Mutational analysis of a minibinder against an FeS cluster biogenesis protein

The target is an FeS cluster biogenesis domain-containing protein from a Bacteroidales bacterium.

Target sequence: MENHSTKTGGFRVSDQAAEKFKEIIDSMEERPAGVRIYNASGCCGASVQMELAEGLRPGEMEVDVEGVPFFVASDFLPELSPVTIDFTDGGFRLLGFHKSEGCCGGH

Starting binder sequence: SNDVEIRVYTFTPKRADAGRRRILLFPNTDEDTGRVNVRVYIYGAAGADEDEDSEILRRLRSLGPDGRFTIPRSQFDELMDRLEDEYEVER

The two are predicted to dock like this:
Amino acid sequence: MENHSTKTGGFRVSDQAAEKFKEIIDSMEERPAGVRIYNASGCCGASVQMELAEGLRPGEMEVDVEGVPFFVASDFLPELSPVTIDFTDGGFRLLGFHKSEGCCGGH
Amino acid sequence: SNDVEIRVYTFTPKRADAGRRRILLFPNTDEDTGRVNVRVYIYGAAGADEDEDSEILRRLRSLGPDGRFTIPRSQFDELMDRLEDEYEVER
């Protein structure tokens, strides 16, 4: 019942993925503030995408996971809660992602 | 449910006299539609020339003014082949 305090975010990032994110961030001549994860289709989870973020946008939350700053819209963050982000074979994989059944704002 | 996979490609010019221009590319294929959502960064180019480069860099900029575009898988494959003509790719 006692808890380890959850520091937040909900989703996890493996050591390999964290190292790759940091490598990408450090490779840019203008260092981004972190990584943004978002729904590229805008609704109903058609495609998840990532981009390098220059800063926080309205409606987003900043979440530090394994030393990497992530920026995620607050209404999308719950969909990432069960996810572990790994990096294998040249790509990031969002393991455990499950699309909501409805539309935008699903749960 | 389906897992999401976002590939990372880094392109570095094969020729040193092409400047320090590098390309970072994040494609994600939507299996339902067969389209590839792409986020691309072209950097280093701001320090040298704006757009004197090959047709491929010009094409990237026209596909998405903000470096974001969605194209059919076959067109994405052609884009990658063209990039590999002038750039070393790390997968």

Every structure and binding outcome described here is a computed prediction, with no experimental measurement behind it.

(1) The first mutant of the binder is R20→H + N28→Y. Loop residue R20 has no stable target contact, while N28, on strand 2, hydrogen-bonds to the backbone of target V48. The pair is predicted to impair binding and is not kept. Y28 rests against target A40 and Q49, but the V48 bond disappears, as does one between binder N37 and target S47. The added packing may not repay those polar losses.

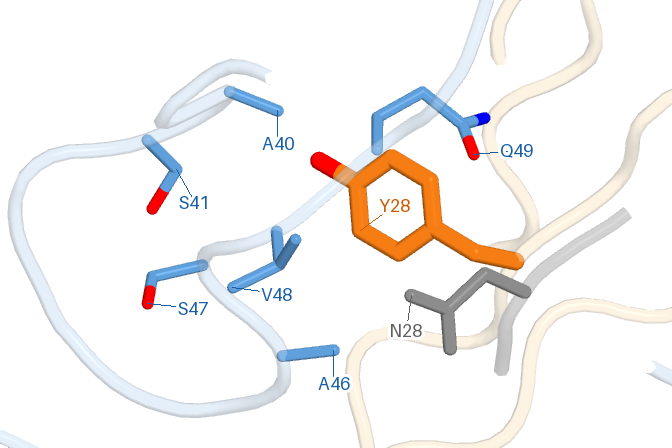
Binder N28→Y, with the old side chain in gray, the new one in orange, and target residues including A40, V48 and Q49 in blue. Throughout, dashed lines are the polar contacts of just the one model drawn; the text goes by what most predictions agree on, which may be fewer bonds.

(2) R22→L + R68→T replaces a strand 2 arginine that grazes target S27 and a strand 4 arginine that forms a salt bridge with target E51, close to target R57. The modelled interaction gets weaker, so the starting sequence remains the working design. L22 makes only glancing contacts and T68 none that persist. Losing the bridge plausibly outweighs any relief from repulsion by R57.

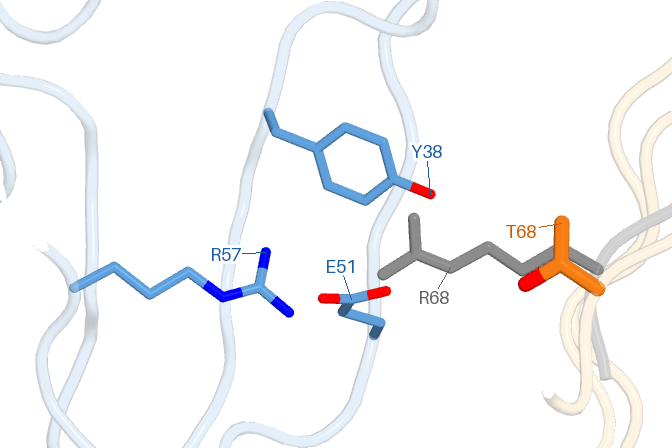
Binder R68→T with target Y38, E51 and R57.

(3) In E5→V + P27→A, the strand 1 glutamate only brushes target F92 and R93, and the strand 2 proline has no lasting target contact. This combination is predicted to be advantageous and becomes the working design. V5 packs against target R93, while A27 stays out of the interface. Valine favors β-strands and proline disrupts them, so either mutation could help by steadying the binder's sheet.

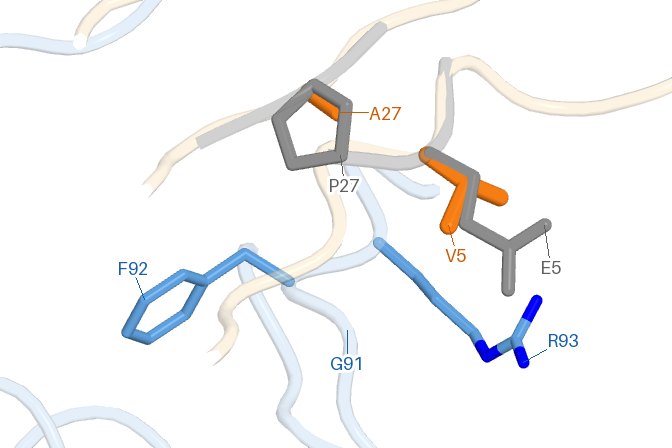
Binder E5→V + P27→A with target G91, F92 and R93.

(4) V4→D + Y43→R alters a loop valine that lies against target L94 and F97, with a backbone bond to L94, and a strand 3 tyrosine that touches target M28. The mutant is expected to reduce affinity and is set aside. R43 still contacts M28. D4 keeps the backbone bond and adds polar links to target V48 and K99, but gives up the hydrophobic packing. A carboxylate is probably costly beside this nonpolar patch.

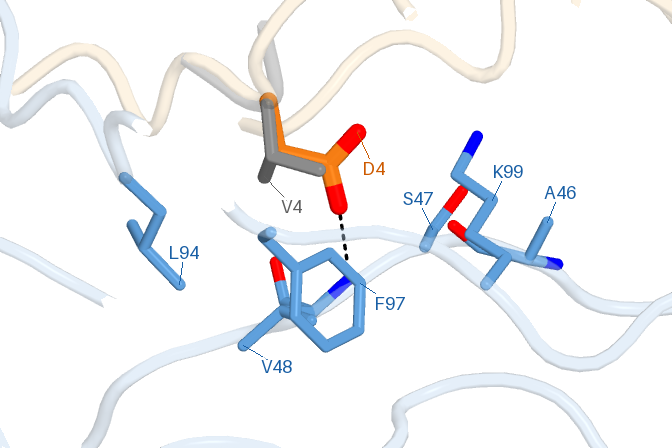
Binder V4→D with target V48, L94, F97 and K99.

(5) Two loop residues change in D32→A + G44→S: D32 skims target K99, and the G44 backbone hydrogen-bonds to target E29. Predicted binding is about the same, and the working design stands. A32 has no stable contact and S44 merely grazes E29, suggesting that neither original contact contributes much.

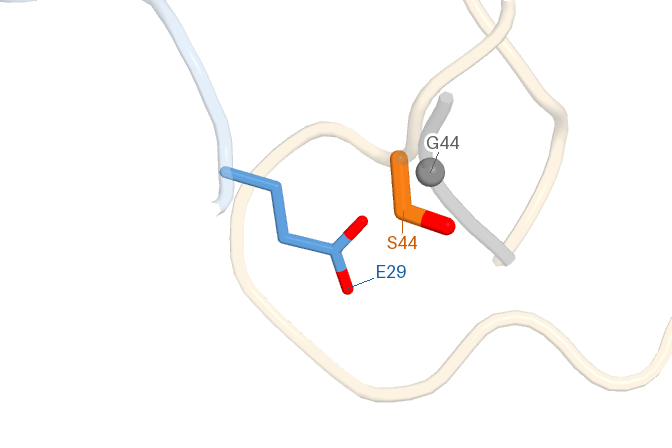
Binder G44→S with target E29.

(6) N37→L + R68→H exchanges a strand 3 asparagine hydrogen-bonded to target Q49, along with the arginine paired with target E51. The pair is predicted to be tolerated but is not carried forward. L37 keeps its backbone bond to Q49 and packs against target A40 and Q49, while H68 hydrogen-bonds to target Y38 and E51. Unlike threonine, histidine still engages E51, which may explain the different outcomes.

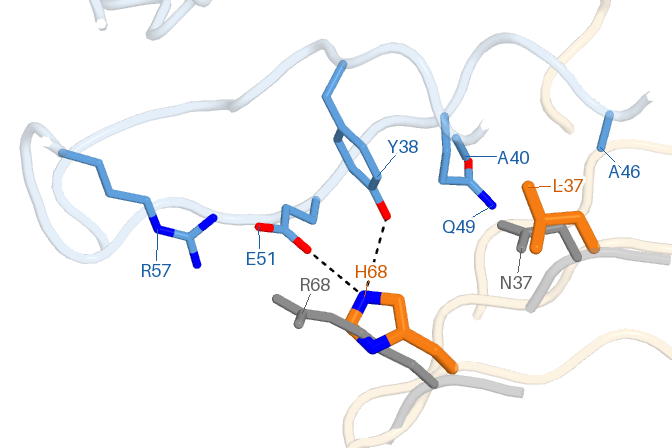
Binder N37→L + R68→H with target Y38, A40, Q49 and E51.

(7) In D3→I + R39→M, the loop aspartate lightly touches target L94, L95 and G96, and the strand 3 arginine both packs against target E51 and forms a salt bridge with it. The modelled interaction is essentially unchanged, and neither mutation is kept. I3 lies against target R93 and L95, and M39 preserves the packing on E51. The lost bridge may be dispensable while binder R68 supplies another, or I3 may compensate.

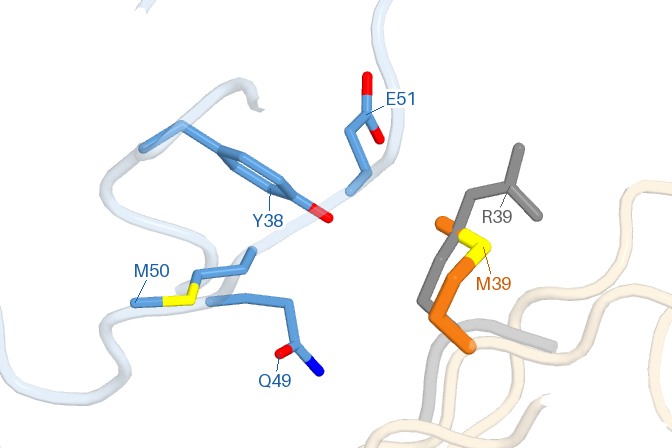
Binder R39→M with target Y38, Q49, M50 and E51.

(8) L24→K + F26→A changes two strand 2 residues that rest on I24 in a target helix, with F26 also reaching target L52. The mutant is predicted to be severely damaging and is discarded. K24 contacts target I24, S27 and M28, but A26 loses hold of the target, and binder I6 parts from target V48. Removing an aromatic ring while placing a charge nearby probably disrupts the hydrophobic center of the interface.

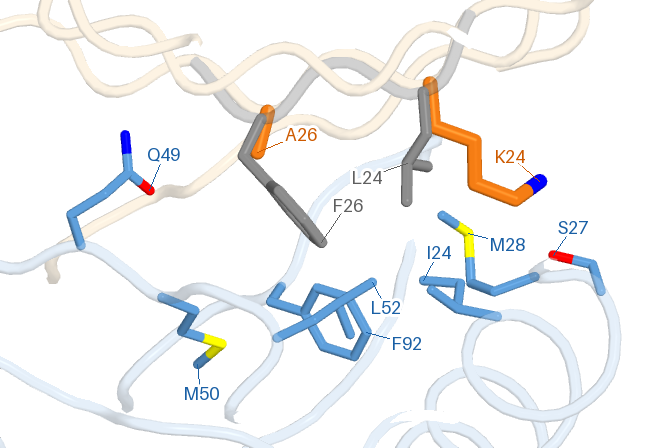
Binder L24→K + F26→A with target I24, S27, M28 and L52.

(9) I6→Y + D32→S pairs a change at peripheral D32 with one on strand 1, where I6 packs against target V48, Q49 and M50 and shares a backbone bond with target F92. Predicted affinity falls, leaving the working design in place. Y6 gains a hydrogen bond to Q49 but loses V48, and binder V4 no longer packs against target L94 and F97. The larger side chain may unsettle neighboring contacts.

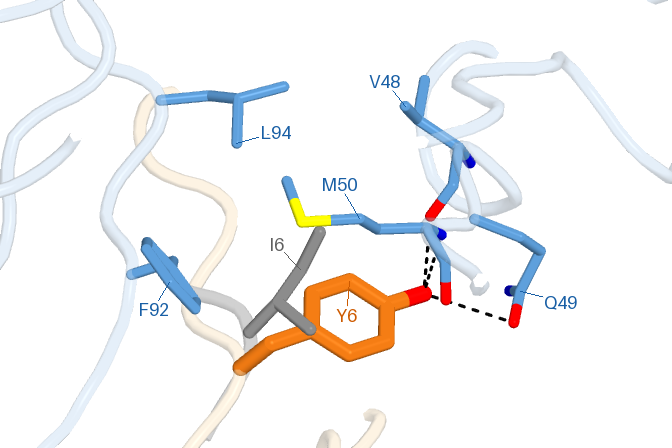
Binder I6→Y with target V48, Q49, M50 and F92.

(10) I6→M + D32→E again replaces the isoleucine lying on target V48 to M50 and the aspartate near target K99. These mutations are predicted to impair binding and are dropped. M6 retains target Q49, M50 and F92 but not V48, and E32 finds no steady partner. Hydrophobicity alone seems insufficient at position 6.

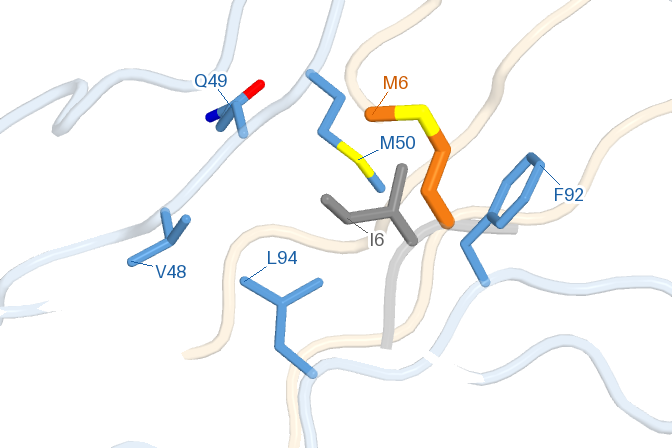
Binder I6→M with target V48, Q49, M50 and F92.

(11) I6→W + D30→N changes the same isoleucine and a strand 2 aspartate that brushes target A46 and S47. The mutant is predicted to be tolerated, without displacing the working design. N30 has no stable contact, whereas W6 packs against target Q49 and M50 and hydrogen-bonds to the backbone of target V48. Keeping a link to V48 may distinguish tryptophan from tyrosine and methionine.

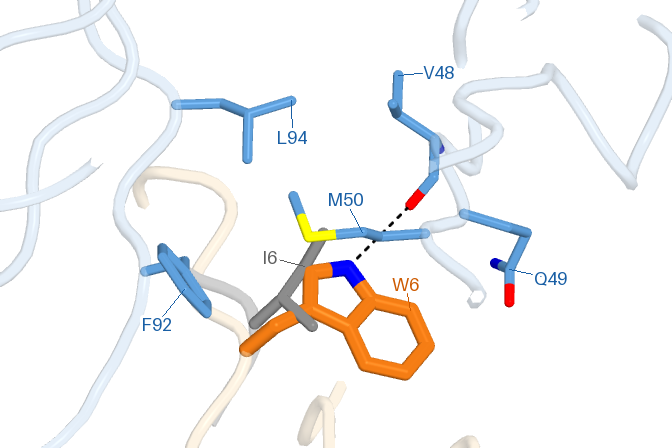
Binder I6→W with target V48, Q49, M50 and F92.

(12) I6→W + R7→E combines that tryptophan with a charge reversal at R7, which bonds to the backbone of target D89 and sits near target R93. Expected affinity hardly moves, and the working design is retained. W6 repeats its contacts, E7 only skims target G90 and G91, and binder R91 takes up a bond to D89. That replacement, or reduced repulsion from R93, may offset the loss.

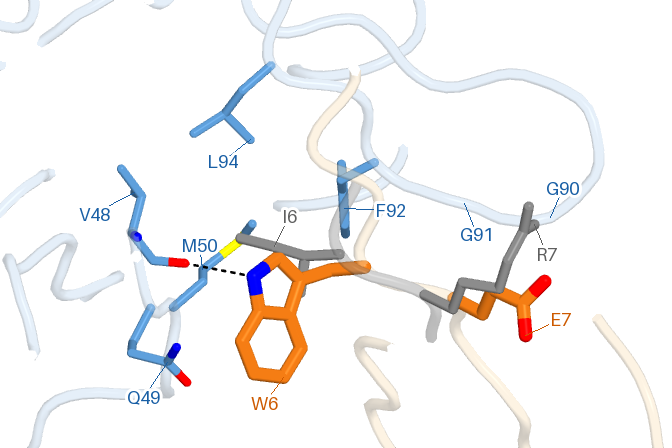
Binder I6→W + R7→E with target V48, Q49, M50, G90 and G91.

(13) I6→A + F26→V shortens the side chains that cover target V48 to M50 and target I24 and L52, respectively. The modelled interaction weakens, and the mutant is rejected. The binder shifts on the target: A6 packs only against target M50, V26 scarcely reaches it, and binder V4 leaves target L94 and F97. Bulk at one or both positions likely holds the binder in place.

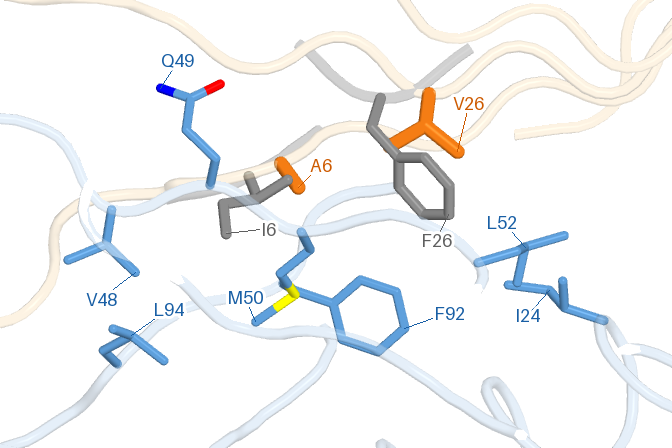
Binder I6→A + F26→V with target I24, V48, M50 and L52.

(14) In V4→P + T10→Q, the valine contacts target L94 and F97, while the strand 1 threonine has no consistent partner on the target. The pair is expected to enhance affinity and becomes the working design. P4 preserves the valine's contacts and adds target V48, Q10 hydrogen-bonds to target K20, and binder D3 engages target L94 and G96. Proline may stiffen the loop and glutamine offers longer reach, but their contributions cannot be separated.

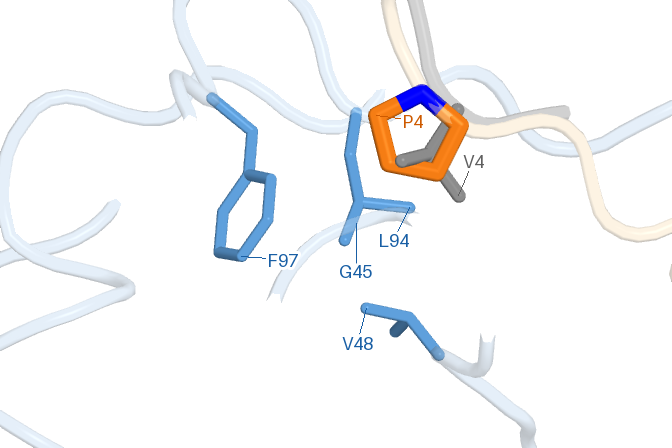
Binder V4→P with target G45, V48, L94 and F97.

(15) D32→E + E90→R alters two loop residues, with D32 now grazing target A46 and E90 lacking a stable contact. The predicted effect is neutral, so neither mutation is adopted. E32 makes no lasting contact. R90 forms a salt bridge with target E23 but approaches target K20, and the attraction and repulsion may cancel.

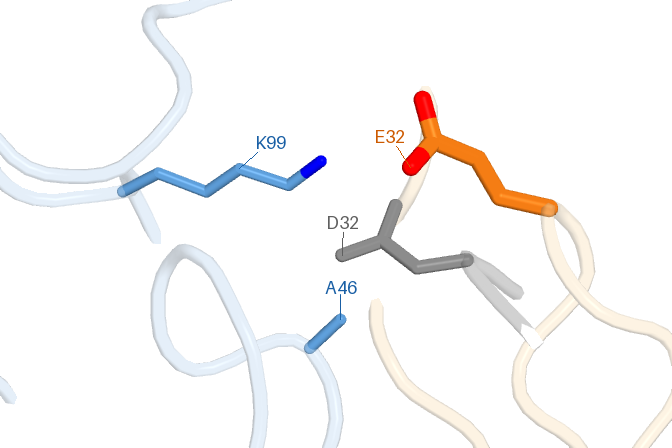
Binder D32→E with target A46 and K99.

(16) P4→H + D30→N replaces the proline nestled against target V48, L94 and F97 and an aspartate that brushes target S41, A46 and S47. Modelled binding stays level, and the working design is unchanged. N30 only grazes A46. H4 keeps L94 and F97 and trades V48 packing for a hydrogen bond to the A46 backbone. Its ring apparently covers the nonpolar patch in a way aspartate does not.

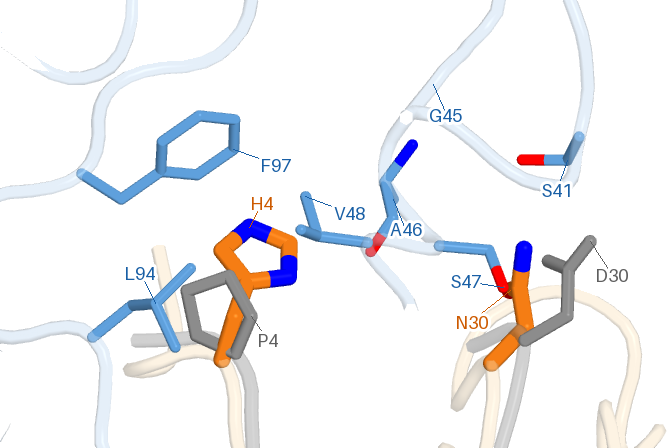
Binder P4→H + D30→N with target A46, V48, L94 and F97.

The best design overall is mutant 14, which carries V4→P + E5→V + T10→Q + P27→A and is predicted to bind far better than the starting design.

Final binder sequence: SNDPVIRVYQFTPKRADAGRRRILLFANTDEDTGRVNVRVYIYGAAGADEDEDSEILRRLRSLGPDGRFTIPRSQFDELMDRLEDEYEVER

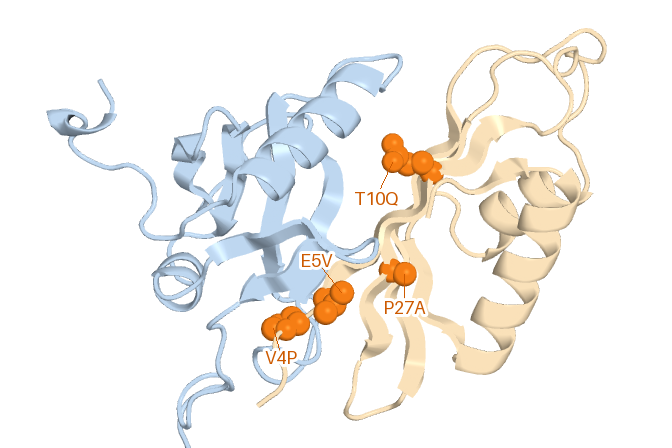
The final complex, with the target in pale blue, the binder in pale orange and side chains that differ from the start as orange spheres.

The predictions favor a binder whose residues 4, 6 and 8 pair through their backbones with target L94, F92 and G90. Position 4 suits a side chain that covers target L94 and F97, such as proline or histidine. Position 6 suits isoleucine or tryptophan, which reach target V48 as well as Q49 and M50. Nonpolar and aromatic binder residues V8, L24, F26, Y41 and Y43 cover the surface around target I24, M28 and L52, and position 68 appears to need a polar partner for target E51. Binder V5 with A27, and P4 with Q10, are favored as pairs.

Although every mutation was modelled alongside another, the predictions argue against aspartate at binder position 4; tyrosine, methionine or alanine at 6; small residues at 26, especially with lysine at 24; tyrosine at 28; and threonine at 68.